Interviewer: The target is a predicted redox protein from Thermoproteaceae, annotated as a regulator of disulfide bond formation, and our sequence may be one domain of it.

Target: MEVYKTIKISGAHCLSPIELKRAIDEVPVGGILEVLTNDACARDDIPAWCRFTKNQLLSFEEVGDGWMRFLIRRTR

Starting antibody Fv: VH: EVQLVESGAEVKKPGSSVKVSCKASGYTFTRSILHWVRQAPGQGLEWMGGILPLFDIIYYAQKFQGRVTITADESTSTAYMELSSLRSEDTAVYYCARSPFSRPPSNYVWGQGTTVTVSS VL: QSALTQPASVSGSLGQSVTISCTGTSSDFGYYGGPSWYQQHPGKAPNLMIYENKRPSGVSNRFSGSKSGNTASLTISGLQAEDEADYYCSSEMNTMNQVFGGGTKLTVL

This is the structural model for those sequences.
Amino acid sequence: MEVYKTIKISGAHCLSPIELKRAIDEVPVGGILEVLTNDACARDDIPAWCRFTKNQLLSFEEVGDGWMRFLIRRTR
Amino acid sequence: EVQLVESGAEVKKPGSSVKVSCKASGYTFTRSILHWVRQAPGQGLEWMGGILPLFDIIYYAQKFQGRVTITADESTSTAYMELSSLRSEDTAVYYCARSPFSRPPSNYVWGQGTTVTVSS
Amino acid sequence: QSALTQPASVSGSLGQSVTISCTGTSSDFGYYGGPSWYQQHPGKAPNLMIYENKRPSGVSNRFSGSKSGNTASLTISGLQAEDEADYYCSSEMNTMNQVFGGGTKLTVL
């Protein structure tokens, strides 16, 4: 399964949902958004965002130096 | 200390609207779900809807869809519930309640309740 | 969605135990480890007693929750006069929609 779009979010404060919404809206239904971030809030916030927006969290991975990688399938 | 303080009691005529406020303190306002739950006299608890400000996500109970509007003002840490086209059966105590969004849901904190009386 | 079913009333004597049941469907309970339970005294807001069969800080260990299939139970041991109240079970779907049972009036004899 190929990643349609990748975004990188860096910061020292909690996630802005505007960036996630803009990114997922550019992904066709069924497509995959990759999110790379060092925002510590994302560990809890991205899974919750997926749950409440009904997008599918495919994977989560810690990739070093505080960075995390999320794969998200747009379902709607 | 986590607190939810609701606006004062209201007496309304049928056909009008009511807007109840719920001011939150003691937690990061945007990172919790604020629910609205009402209770008619002698009746059970009835969920009306909820808002998660972090993601700007709002859900309404089907029964109230089209009559209820839930909003939040992050700058004042205040949520609002407006119920329109009031009827006598909307007479109830209206509660706001807080639940966390990232763990199993439970209403850990409740407002004191706002009594709304709808009478001719 | 689904209504949660509770008995309308239960009673027990001081010092005894009572159990209040809450029955739903698999969709009502399948996402979490069990429903929440709230105690409500007359004229007061509800108070959380049990979530996922656990007690919040400050709730007496006389209160316990359990679940078997689609039926959850609140057990109150060592009944005291102040336990006389209405009790509601509640569940949340994978959105934020909350469903409440009809409530159970507990009378302490």

Numbering runs sequentially along each chain. What is the site like?

Designer: The target's helices supply P17, C41, the acidic D44 and D45, A48, the aromatic W49 and F52, and the basic R51. Its loops add C14, L15 and K54. All structures and binding outcomes here are computed predictions, not measurements.

Interviewer: Does light-chain M96P reduce the antibody's hold on the target?

Designer: Yes, the predicted hold is reduced. Neither the starting design nor this CDR-L3 variant can be placed reliably on the target, so contacts cannot explain why. The starting design remains the current lead.

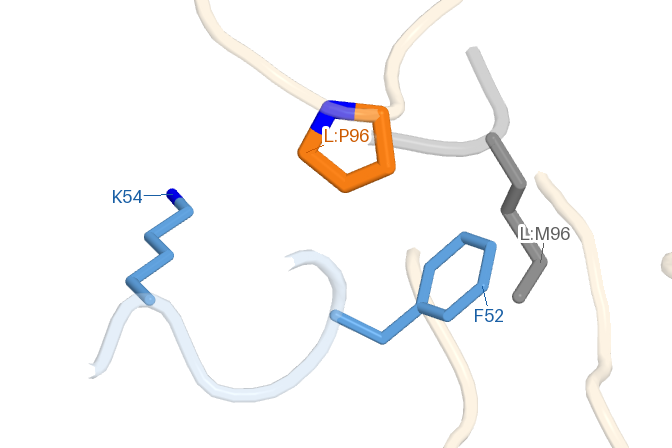
Light-chain M96P, with the old side chain in gray, the new one in orange, and target F52 and K54 in blue. Only one of the repeated predictions is pictured each time, with dashes for its possible hydrogen bonds; the text goes by what most predictions agree on, which may be fewer bonds.

Interviewer: Would dropping heavy-chain T30S/P100H with light-chain G33Y mean missing a better binder?

Designer: Yes, it is predicted to bind far better, and it becomes the current lead. The antibody now takes up a definite position. Light-chain Y33 in CDR-L1 just grazes target R51, while heavy-chain S30 in CDR-H1 and H100 in CDR-H3 make no lasting contact. Replacing a proline and a glycine may reshape the loops, but no single replacement can take the credit.

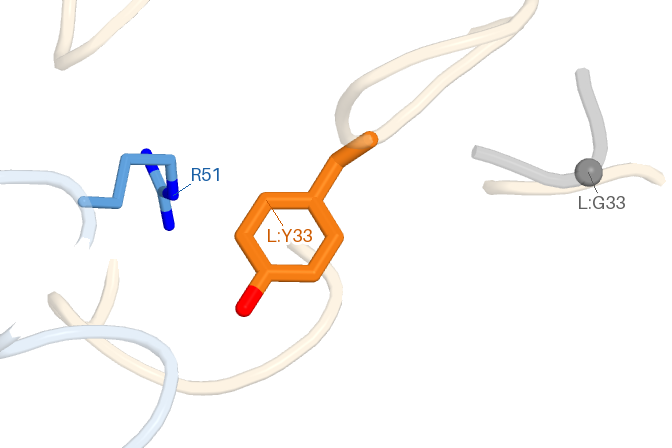
Light-chain G33Y beside target R51, with the earlier binder superimposed on this candidate's pose.

Interviewer: What would you expect heavy-chain F101W to do to binding?

Designer: Probably strengthen it. In CDR-H3, the phenylalanine lies against target D45, A48 and F52. Tryptophan keeps those contacts and also reaches L15 and W49, so its larger ring seems to cover this mostly hydrophobic patch more fully. Heavy-chain R31 loses its contact with target C14 and its salt bridge to D45, yet the candidate comes out ahead and is carried forward.

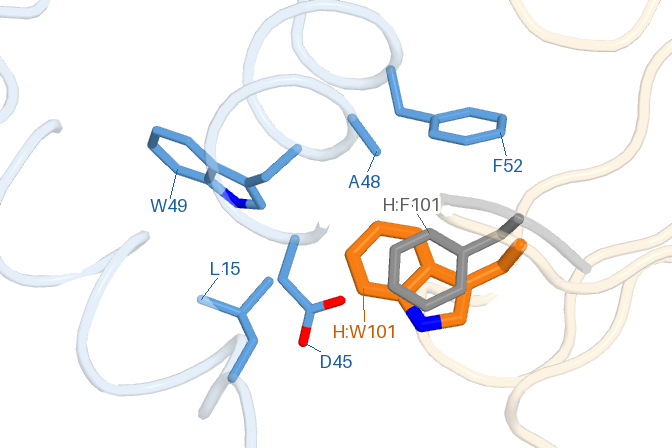
Heavy-chain F101W among target L15, D45, A48, W49 and F52.

Interviewer: Does the heavy-chain I57L variant hold on more tightly?

Designer: Seemingly not; its modelled grip stays similar. Both side chains rest against target F52 from CDR-H2, and their matching size and hydrophobicity probably make them interchangeable here. The current lead keeps isoleucine.

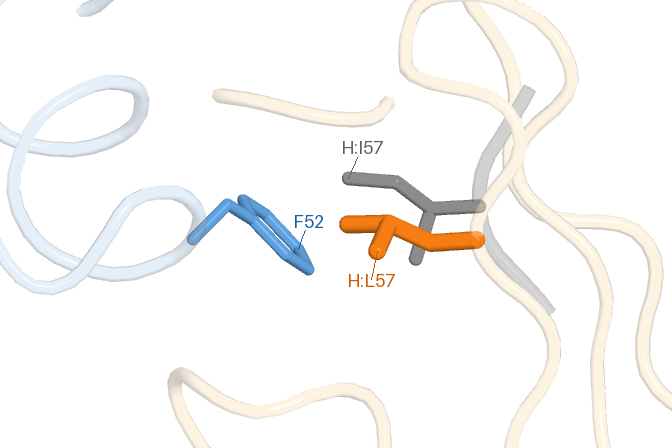
Heavy-chain I57L next to target F52.

Interviewer: Is heavy-chain I57A/S102R with light-chain Y32W predicted to strengthen or weaken binding?

Designer: To weaken it greatly, so the current lead stands. Beforehand, heavy-chain I57 touches target F52, heavy-chain S102 in CDR-H3 hydrogen-bonds to target D45, and light-chain Y32 in CDR-L1 leans on target R51. Afterwards, no dependable binding arrangement emerges. Arginine might seem a natural partner for aspartate, but it may be too long for the serine's place. Its effect cannot be separated from the other replacements.

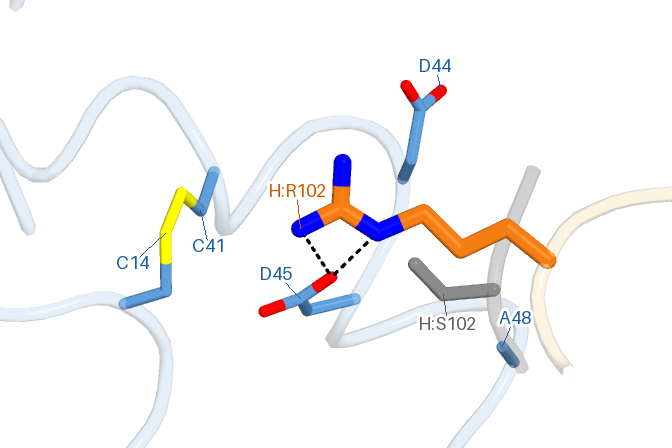
Heavy-chain S102R with target C14, C41, D44, D45 and A48.

Interviewer: Is heavy-chain R31L/L54Y/W101M likely to strengthen binding?

Designer: No, it is predicted to weaken it severely. In the current lead, R31 in CDR-H1 hydrogen-bonds to the backbone of target L15, L54 in CDR-H2 meets target P17, and W101 covers the hydrophobic patch. The candidate has no reliable placement and is set aside. Leucine's side chain cannot hydrogen-bond, tyrosine adds bulk, and methionine lacks a broad ring, so any of them could contribute.

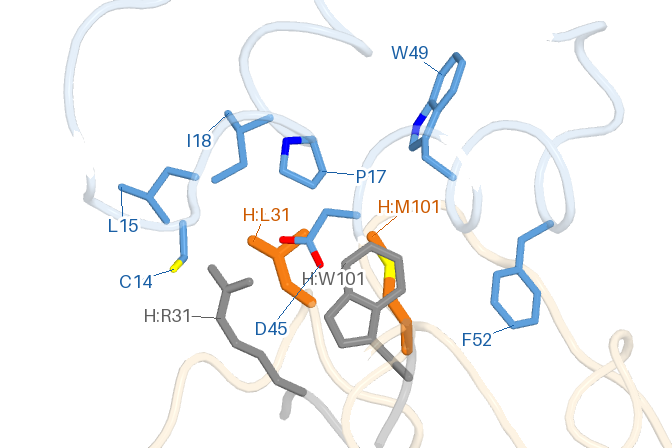
Heavy-chain R31L/W101M with target residues including C14, L15, D45, W49 and F52.

Interviewer: Does heavy-chain R103W reduce the hold?

Designer: Yes, the computed hold falls sharply. This CDR-H3 arginine lies against target D44 and forms a salt bridge with it. With tryptophan, the antibody's position becomes uncertain. A bulky neutral ring cannot pair charges with a carboxylate, which likely explains the loss. R103 stays.

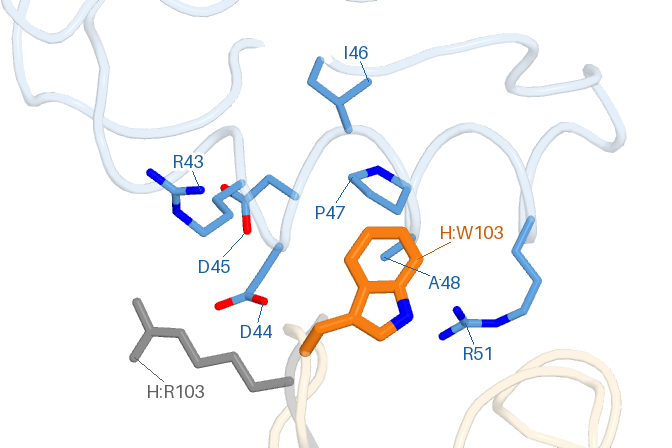
Heavy-chain R103W superimposed on the current lead's pose, near target R43, D44, D45 and P47.

Interviewer: If I discard light-chain Y32W/Y33P/T95I, am I missing a better binder?

Designer: No, discard it; predicted binding declines steeply. Light-chain W32 only brushes target R51, where tyrosine sat against it, and P33 loses the hydrogen bond that Y33 makes to R51 in the current lead. In CDR-L3, I95 keeps threonine's contact with target R51 but loses F52. Light-chain Y31 gains packing and a hydrogen bond with R51, apparently too little to compensate. The damage cannot be pinned on one replacement.

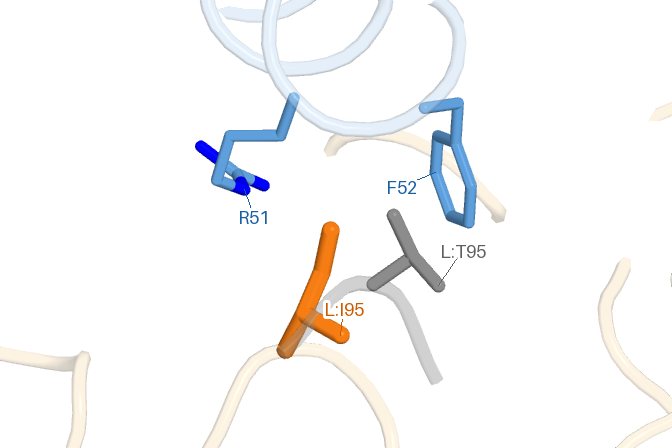
Light-chain T95I beside target R51 and F52.

Interviewer: What should heavy-chain S102Q do to binding, if anything?

Designer: I would expect it to weaken binding a great deal. Serine sits against target D45 and hydrogen-bonds to it, whereas the glutamine variant finds no convincing fit. Glutamine can also form hydrogen bonds, so its extra length is the likely problem, which would fit the earlier candidate containing S102R too. Serine is retained.

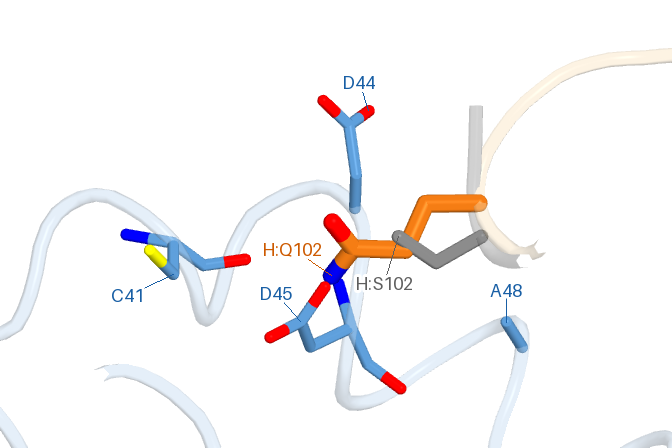
Heavy-chain S102Q overlaid on the current lead's pose, with target C41, D44, D45 and A48.

Interviewer: Does the heavy-chain R31V variant grip more tightly?

Designer: Seemingly not; its predicted grip loosens. Arginine's hydrogen bond to the backbone of target L15 disappears, and the short, nonpolar valine makes no consistent contact. Heavy-chain W101 also loses target L15, and light-chain M96 loses target F52. A new salt bridge from heavy-chain R103 to target D45 does not appear to offset this, so the current lead is unchanged.

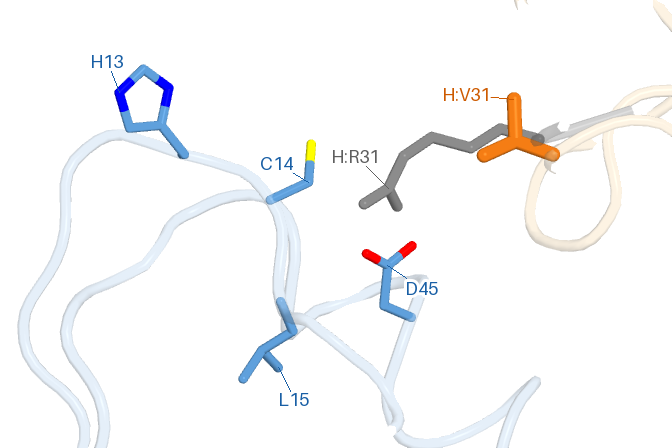
Heavy-chain R31V with target H13, C14, L15 and D45.

Interviewer: Is heavy-chain F55L predicted to strengthen or weaken binding?

Designer: To strengthen it, making this candidate the current lead. The CDR-H2 phenylalanine contacts target P17 and W49. Leucine keeps both and adds F52, although heavy-chain W101 loses touch with target L15. A smaller, branched hydrophobic side chain may nestle among these rings more easily than a rigid phenyl group.

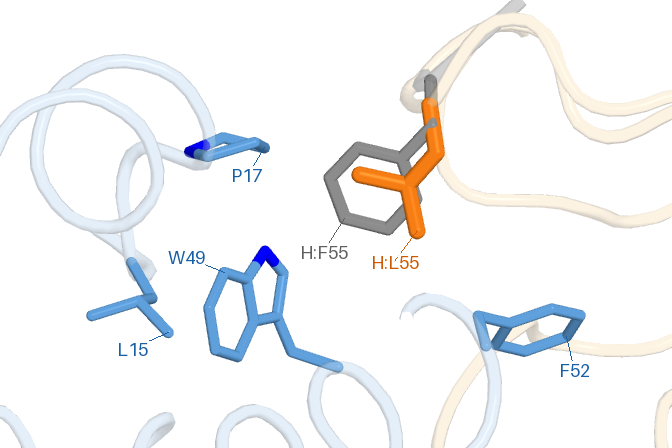
Heavy-chain F55L among target L15, P17, W49 and F52.

Interviewer: Is heavy-chain L55D likely to strengthen binding?

Designer: No, the prediction is much weaker binding. Leucine's contacts with target P17, W49 and F52 give way to a complex with no settled geometry. Phenylalanine and leucine both suit this nonpolar surface, whereas burying aspartate's charge there would probably be costly. Leucine stays.

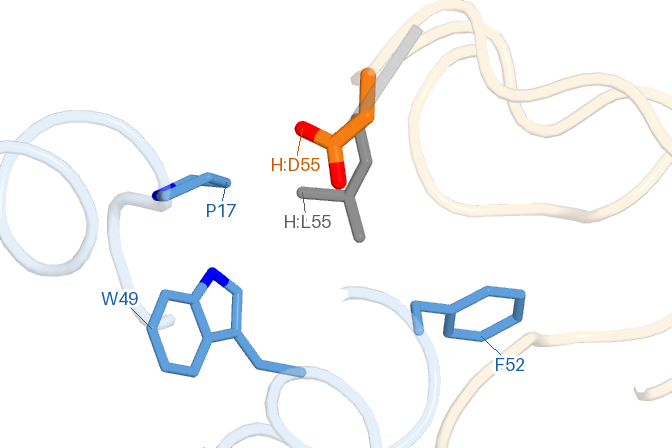
Heavy-chain L55D superimposed on the current lead's pose, beside target P17, W49 and F52.

Interviewer: Does heavy-chain I57L/S102Y with light-chain E92Q reduce the hold?

Designer: Yes, the modelled hold is greatly reduced, and the candidate is dropped. In the current lead, heavy-chain I57 meets target F52, heavy-chain S102 touches target D44 and hydrogen-bonds to D45, and light-chain E92 in CDR-L3 forms a salt bridge with target R51. The variant cannot be positioned with confidence. Since I57L alone was about neutral earlier, suspicion falls on tyrosine's bulk, the lost negative charge, or both.

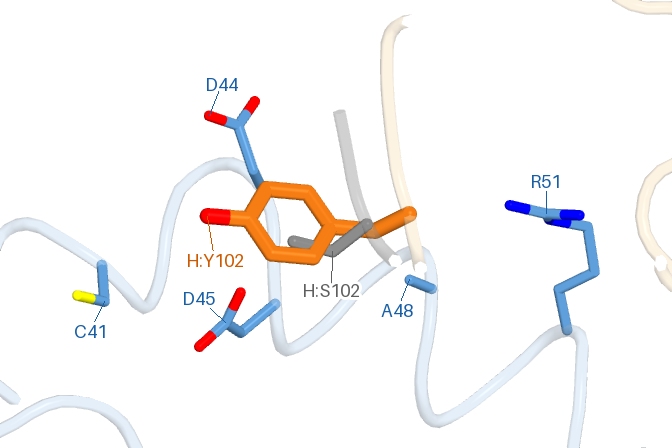
Heavy-chain S102Y overlaid on the current lead's pose, with target C41, D44, D45, A48 and R51.

Interviewer: Would leaving out heavy-chain W101L with light-chain Y32H/N94T cost us a better binder?

Designer: No, leave it out; computed binding is far poorer. Heavy-chain W101 spans target D45, A48, W49 and F52, while light-chain Y32 rests on target R51 and light-chain N94 in CDR-L3 skims it. After the replacements, no clear binding mode remains. Shrinking the two aromatic side chains plausibly removes useful packing, though the individual effects are unresolved.

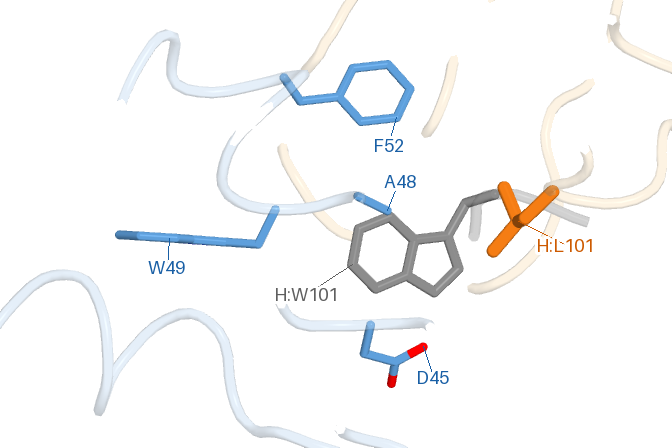
Heavy-chain W101L superimposed on the current lead's pose, with target D45, A48, W49 and F52.

Interviewer: What do you expect from heavy-chain L52R/L55H with light-chain Y33E?

Designer: A large drop in predicted binding, so the current lead stays. Both CDR-H2 leucines contact target F52, with L55 also reaching P17 and W49, and light-chain Y33 lightly touches target R51. The candidate has no trustworthy placement, so nothing shows the glutamate pairing with R51. Charged or polar groups probably suit the hydrophobic patch poorly, as L55D suggested, but these replacements are not isolated.

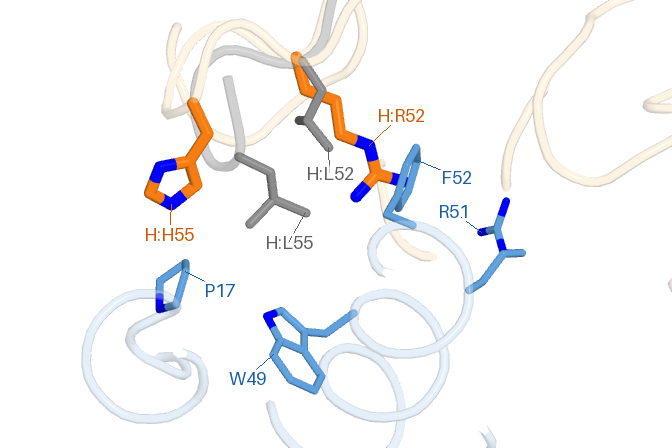
Heavy-chain L52R/L55H overlaid on the current lead's pose, with target P17, W49, R51 and F52.

Interviewer: Which design is best overall?

Designer: The one carrying heavy-chain T30S/F55L/P100H/F101W and light-chain G33Y. It is predicted to bind far better than the start, with a confidently modelled interface.

Final sequence: VH: EVQLVESGAEVKKPGSSVKVSCKASGYTFSRSILHWVRQAPGQGLEWMGGILPLLDIIYYAQKFQGRVTITADESTSTAYMELSSLRSEDTAVYYCARSHWSRPPSNYVWGQGTTVTVSS VL: QSALTQPASVSGSLGQSVTISCTGTSSDFGYYYGPSWYQQHPGKAPNLMIYENKRPSGVSNRFSGSKSGNTASLTISGLQAEDEADYYCSSEMNTMNQVFGGGTKLTVL

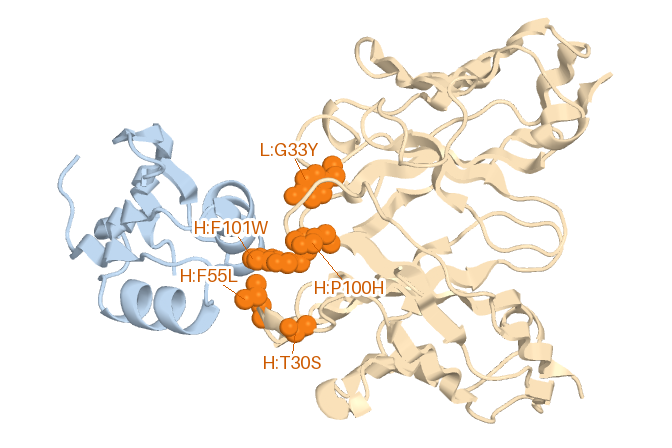
The whole final complex, with the target in pale blue, the binder in pale orange, and side chains that differ from the start as orange spheres.

Interviewer: What does this target want from a binder?

Designer: The predictions favor hydrophobic cover over target P17, A48, W49 and F52, with a broad tryptophan at heavy-chain 101 and a leucine at heavy-chain 55. Heavy-chain L52, L54 and I57 and light-chain M96 complete that cover.

Around it, they favor matched polar partners. On the heavy chain, that means a small serine at 102 for target D45, arginine at 103 for D44, and arginine at 31 for the L15 backbone. Heavy-chain Y59 also hydrogen-bonds to target K54, though no candidate varies it. Target R51 is met by light-chain Y32's ring, E92's negative charge and T95's backbone, positions changed only in combination.

The predictions argue against putting charge on the hydrophobic patch, enlarging heavy-chain S102, or trading heavy-chain R31 or R103 for a nonpolar side chain.